The starting design is a nanobody that sits with all three CDR loops against an EthD domain-containing protein from Chaetothyriales.

Target: MSYITMVAYPAVADAKFNLQYYTNNHMQLVTKYWTEYGLLHWRVITFDAGPDGSKPYSVASTMTWKSIEGFQKAMASKSAAELVADLENFSDQPPIFLIGHVAASG

Starting nanobody: QVQLVESGGGLVRTGGSLRLSCAASGSIFGAYIMKWYRQAPGLQREWIATIYSDDEIDYASSVEGRFTGSRENEETVYLYLNNLEPEDTAVYYCEVVVAPILRSYWGQGTQVTVSS

Modelled complex:
């Protein structure tokens, strides 16, 4: 039913990430273009170091979708190409993608 | 594995028209971006059109107004070639890009030959 996507950016040495652009520009475009495909919510997370002192990622976004089908259509739309091209405006690192269904909620 | 089959090529006179098709099949999950390219002998492969899942289409300036793309369904796209000229002689290829991993798959091509 609900589908979740996460995009996480590595905290490698000398990585640059423009958080203000990401939240105020990039994620606003995501909302504008992808609400029609069933995007419901997003959050942007800035990470702390974990208990072991490591910090493998610096920033992530999570997105909640009505369905996997909506997400798939969004990713193959013309708007996705624009959003991929926008990456250079806020990150010098490629992200990782995690995608999946909600198995349970509390 | 994704399999792509282009078809519809052939020999046509100057001013003629053809419809090319590109069909994707196999164990694919997700929506596709379909792109058309062509390669004339001795030249580099040239991008000519991109057909998105939302039926938006971008064209190269070299073919805009003469070529028209369309998507029939999730697996098949067409390229209508109108007002063909000898300079359009090439092997036409389709590429499918499978979201979200953006993996590319290519067909073998279909020959278009435009005679004077």

Numbering is sequential along each chain and follows no antibody scheme. CDR1 and CDR2 lie along the target's mostly helical stretch from Gln72 to Lys78, while CDR3 reaches its Phe71 and Ile99. All structures and binding outcomes here are computer predictions, not measurements.

We begin with D58R in CDR2, where Asp58 forms a salt bridge with target Lys78. The predicted verdict is a greatly impaired binder. No reliable pose emerges, probably because reversing the charge turns attraction into repulsion.

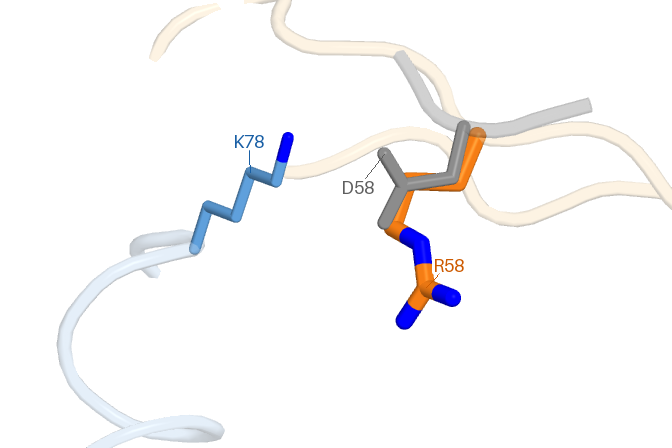
D58R beside target Lys78, with the old side chain gray, the new one orange and the target blue. Only one of the repeated predictions is pictured each time, with dashes for its possible hydrogen bonds; the text counts only contacts that most of the models share.

The next step pairs Y52D with S53I in CDR2. Tyr52 rests on target Ser77 and Lys78, and Ser53 hydrogen-bonds to the target backbone at Lys73, Ala76 and Ser77. Introduced together, they severely impair predicted binding. The binder's placement becomes uncertain; losing either the ring or the serine hydroxyl could be responsible.

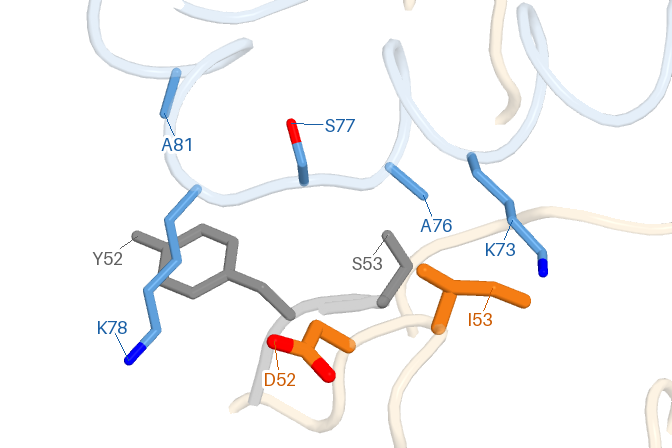
Y52D and S53I near target Lys73, Ala76, Ser77 and Lys78.

Let's talk about A31G and P100A. Ala31 in CDR1 touches target Gln72 and Lys73, and Pro100 in CDR3 touches target Phe71 and Ile99. The pair helps predicted binding and is carried forward. The pose shifts: Gly31 only grazes the target, while binder Ala100, Phe29 and Leu102 meet target Phe97, Ile99 and Val84, respectively. Binder Glu56 gains a salt bridge to target Lys78, though Ser53 loses some hydrogen bonding. The smaller residues may let the loops settle onto more hydrophobic surface.

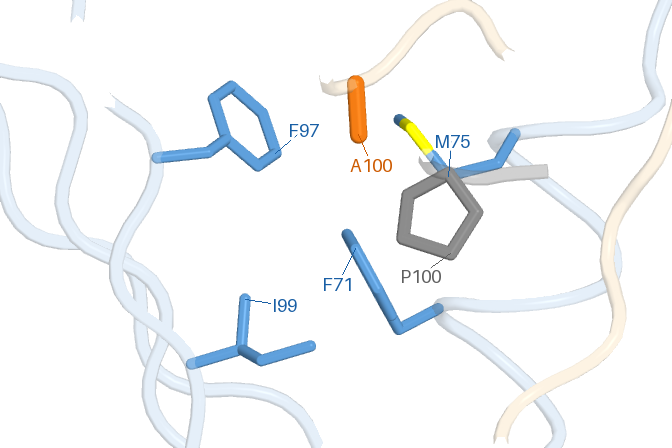
P100A among target Phe71, Met75, Phe97 and Ile99.

Y52F and S53G remove the hydroxyls of Tyr52, against target Ser77 and Lys78, and Ser53, bonded to the backbone of target Lys73 and Ala76. Predicted binding drops far below that of the best design so far. Phe52 keeps the packing and Gly53 the backbone bond to Ala76, but the bond to Lys73 disappears. That loss, or glycine's flexibility, may be the cost, though Y52F could contribute.

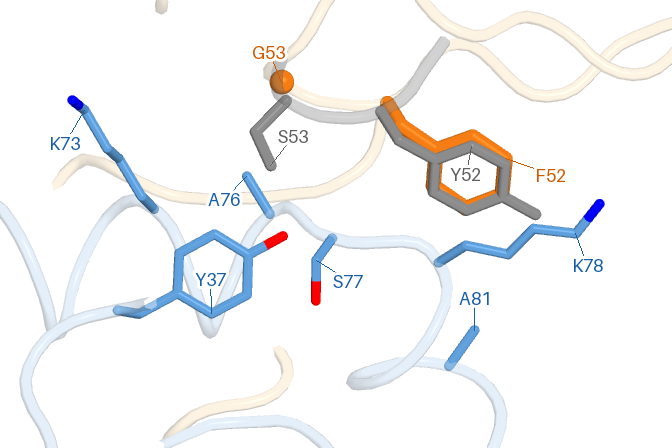
Y52F and S53G with target Lys73, Ala76, Ser77 and Lys78.

Now come I33V and Y52E. Ile33 in CDR1 leans on target Ala76, and Tyr52 on target Ser77 and Lys78. The computed verdict is a much poorer binder. There is no dependable pose, but the result suggests that a negative charge near Lys78 cannot make up for reduced packing.

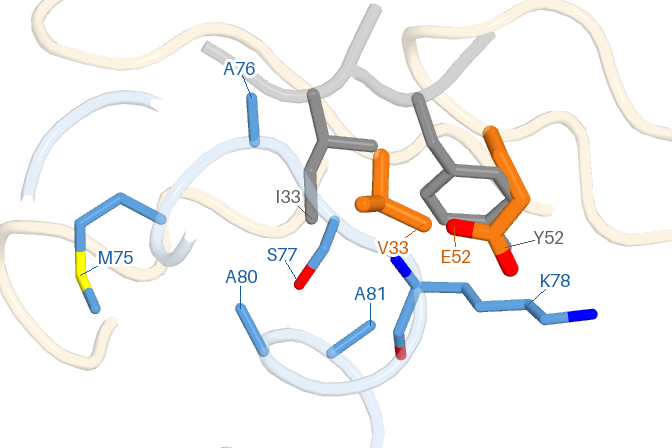
I33V and Y52E near target Ala76, Ser77 and Lys78.

I33W and S53W enlarge two residues that both press on target Ala76. When introduced, they sharply weaken modelled binding. The complex cannot be placed with confidence, plausibly because two tryptophans do not fit so close to the target backbone.

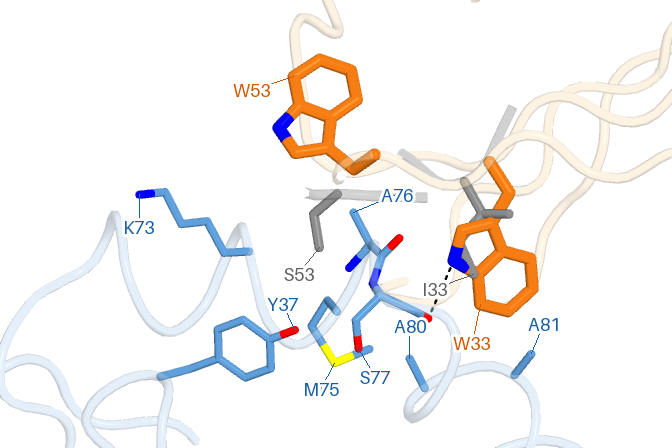
I33W and S53W around target Lys73, Ala76 and Ser77.

Consider I28K and A99L. Ile28 in CDR1 brushes target Gln72, and Ala99 in CDR3 only just reaches target Met75, Ala80 and Val84. The pair helps predicted binding and joins the best design so far. Lys28 remains peripheral, whereas Leu99 nestles against Ala80 and Val84. Binder Asp54 gains a hydrogen bond to target Tyr37, and Ala100 leaves target Phe97. Better filling of a hydrophobic patch is the likely reason, although neither change is tested alone.

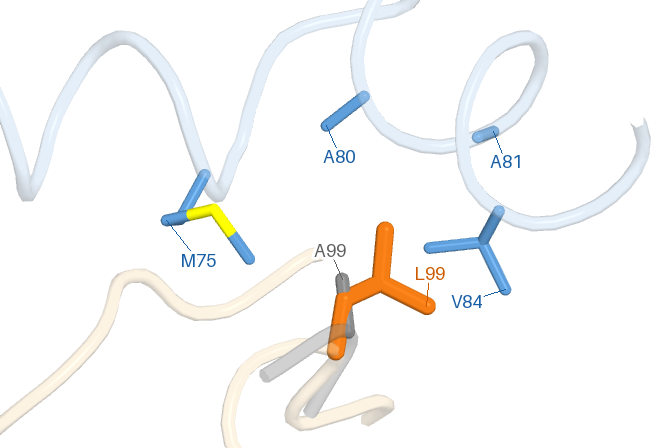
A99L facing target Met75, Ala80, Ala81 and Val84.

K28R and E56Y alter Lys28, lightly touching target Gln72, and Glu56 in CDR2, lying against target Lys78. Given these changes, predicted binding drops. Tyr56 both contacts and hydrogen-bonds to Lys78, but Arg28 finds no lasting partner, and Asp54 loses its bond to target Tyr37. The new hydrogen bond may not repay that loss and the missing negative charge.

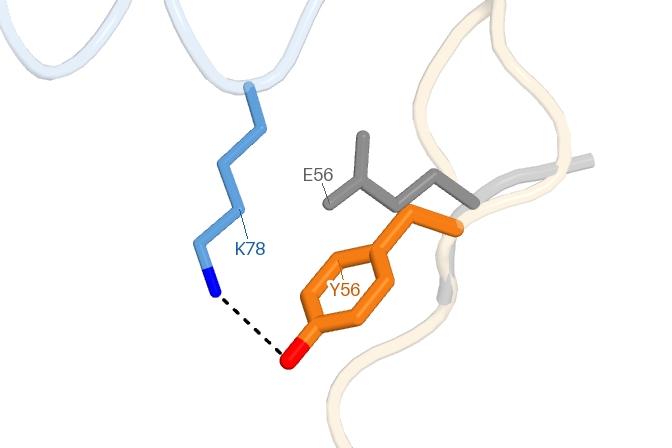
E56Y beside target Lys78.

I33V and L102V shorten Ile33, on target Ala76, and CDR3's Leu102, on target Val84 and Pro95. The predicted verdict is an impaired binder. Val33 still meets Ala76, but Val102 scarcely reaches Val84. Looser packing may outweigh the contacts that binder Leu99 and Ala100 gain with target Ala81 and Phe97.

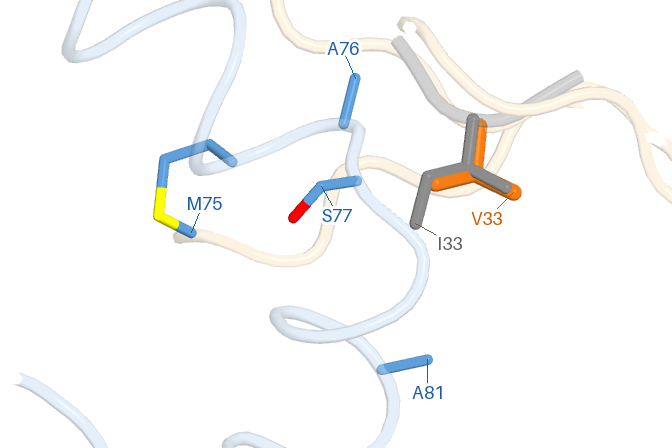
I33V near target Met75, Ala76, Ser77 and Ala81.

D54N and E56T neutralize two CDR2 acids. Asp54 bonds to target Tyr37 near the like-charged target Glu36, and Glu56 touches target Lys78. Together they greatly impair predicted binding. No trustworthy pose results; the loop's negative charge may matter more near Lys78 than any repulsion from Glu36.

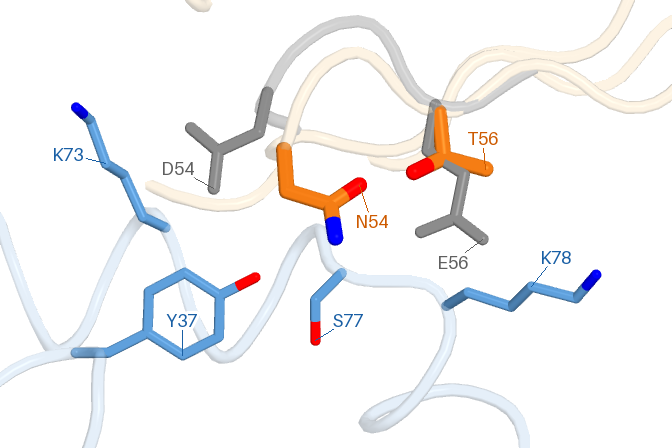
D54N and E56T laid onto the earlier design's pose, near target Tyr37 and Lys78.

Let's turn to Y32P and L99V. Tyr32 in CDR1 skims target Ala76, and Leu99 sits on target Ala80 and Val84. The pair hurts predicted binding badly. Pro32 still skims Ala76, while Val99 keeps both partners and adds target Met75, so the contacts do not explain the result. Proline may strain CDR1.

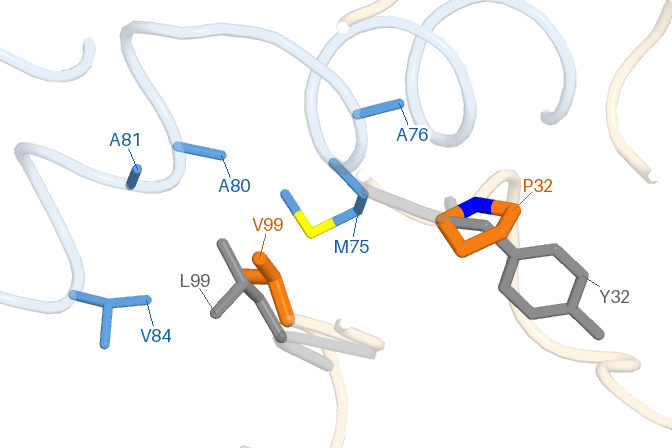
Y32P and L99V with target Met75, Ala76, Ala80 and Val84.

Y52E and E56Y swap a ring and an acid, both touching target Lys78. Expected binding falls steeply. No convincing pose is found, suggesting that these groups are not interchangeable within the loop.

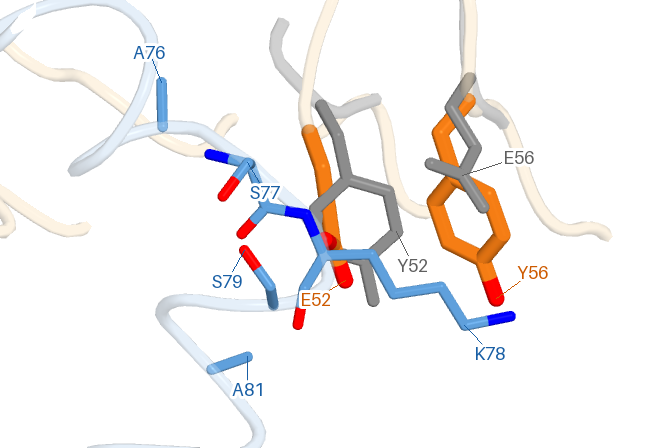
Y52E and E56Y laid onto the earlier design's pose, by target Ser77 and Lys78.

G30R replaces a CDR1 glycine that grazes target Gln72. The predicted verdict is an improved binder, and the change is kept. Arg30 hydrogen-bonds to Gln72 through its own backbone, while binder Phe29 and Leu99 gain target Met75 and Ala81, respectively. The benefit may come from steadying the loop more than from arginine's charge.

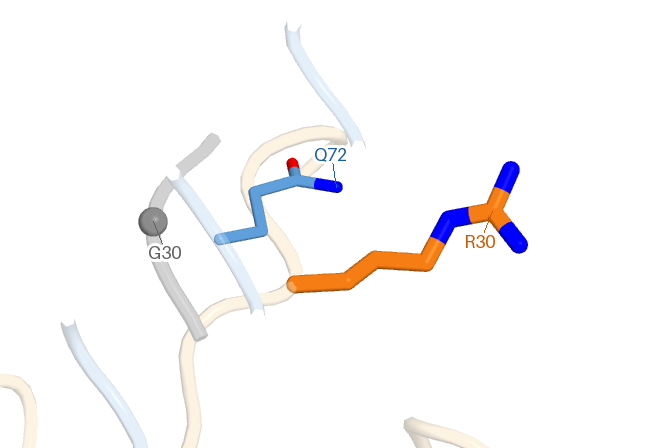
G30R beside target Gln72, with the old binder laid onto the new pose.

L102G removes a side chain that now rests on target Pro94. When introduced, it has essentially no effect on predicted binding, and leucine stays. Gly102 makes no persistent contact and Leu99 loses target Ala81, so these contacts appear dispensable here.

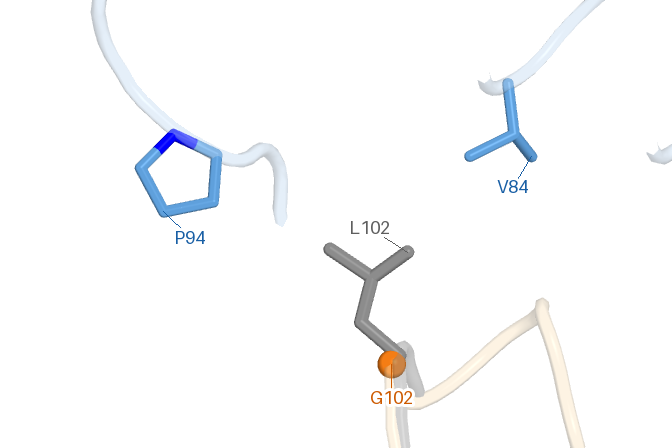
L102G near target Val84 and Pro94.

Take G31F and Y52F. Gly31 lightly touches target Gln72, Met75 and Ala76, and Tyr52 lies on target Ser77 and Lys78. The pair greatly hurts computed binding. Phe31 presses on target Gln72 and Lys73, Phe52 keeps its partners, and Ser53 gains hydrogen bonds. However, Phe29 loses Met75 and Glu56 its salt bridge. Bulk at position 31 may displace the loops, or the tyrosine hydroxyl may matter.

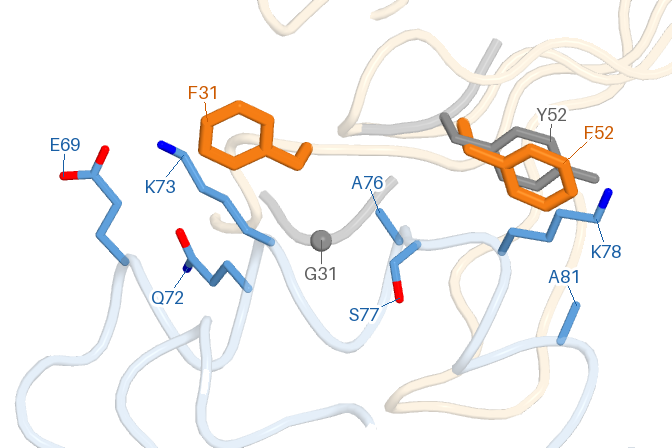
G31F and Y52F with target Gln72, Lys73, Ser77 and Lys78.

G31A and Y32P alter CDR1 neighbours that both brush target Ala76. Predicted binding drops sharply. Both new residues still brush it, but Phe29 loses target Met75, Arg30 its bond to target Gln72, and Ser53 its packing against target Lys73, despite gains elsewhere. A reshaped CDR1 is a plausible cause.

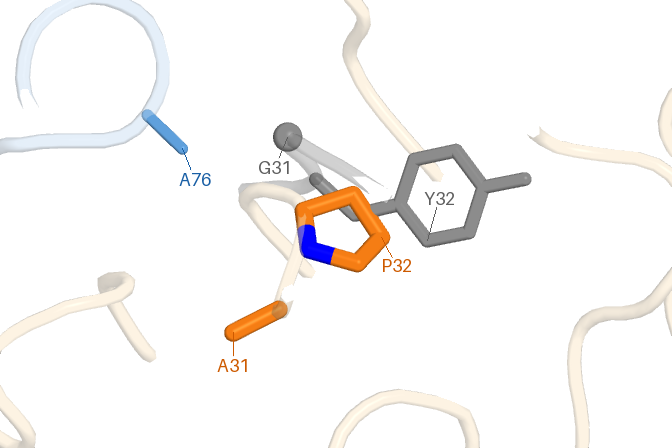
G31A and Y32P by target Ala76, with the old binder laid onto the new pose.

I33L and D54N replace Ile33, on target Ala76, and Asp54, which touches and hydrogen-bonds to target Tyr37. The modelled verdict is a far weaker binder. Leu33 retains Ala76, but Asn54 hardly reaches Tyr37. The lost bond is a likely cause, though leucine's different branching may contribute.

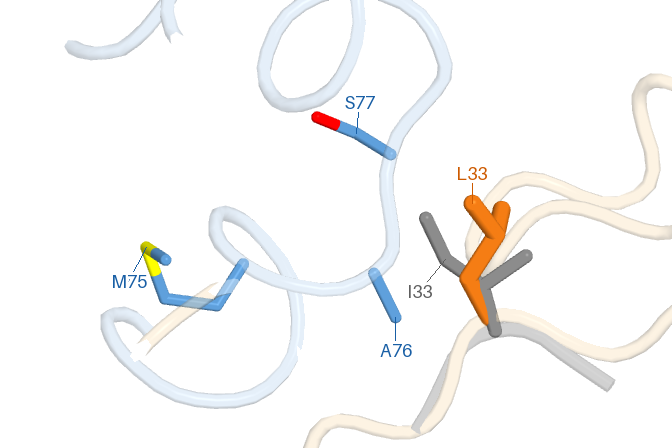
I33L beside target Met75, Ala76 and Ser77.

The best design overall carries I28K, G30R, A31G, A99L and P100A. It is predicted to bind far better than the start, with moderate confidence in its interface.

Final nanobody: QVQLVESGGGLVRTGGSLRLSCAASGSKFRGYIMKWYRQAPGLQREWIATIYSDDEIDYASSVEGRFTGSRENEETVYLYLNNLEPEDTAVYYCEVVVLAILRSYWGQGTQVTVSS

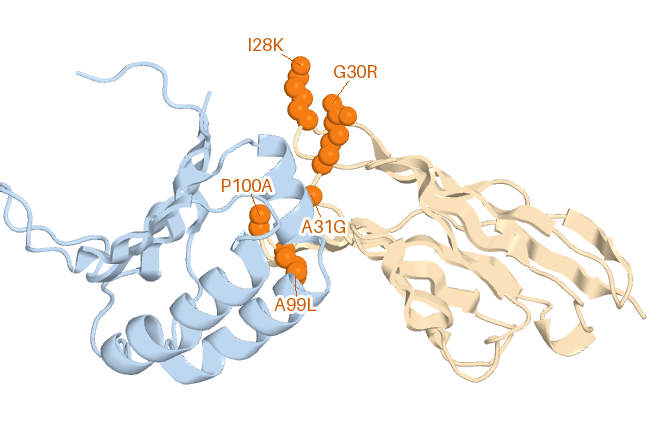
The final complex, with the target pale blue, the binder pale orange and side chains that differ from the start as orange spheres.

Against this target, the predictions favor hydrophobic packing beside a closely fitted polar CDR2. Binder Phe29 covers target Phe71, Met75 and Ile99, Leu99 fills the patch at target Ala80, Ala81 and Val84, and Ile33 rests on target Ala76. Small residues at binder positions 31 and 100 are favored as a pair, and arginine is preferred to glycine at 30, while the side chain at 102 seems optional.

In CDR2, they favor tyrosine at 52, a small hydrogen-bonding serine at 53, aspartate at 54 facing target Tyr37, and acids at 56 and 58 around target Lys78. The clearest thing to avoid is arginine at 58. Paired changes, which leave individual blame uncertain, also argue against proline at 32, bulky residues at 31, 33 or 53, and removing CDR2's tyrosine or negative charges.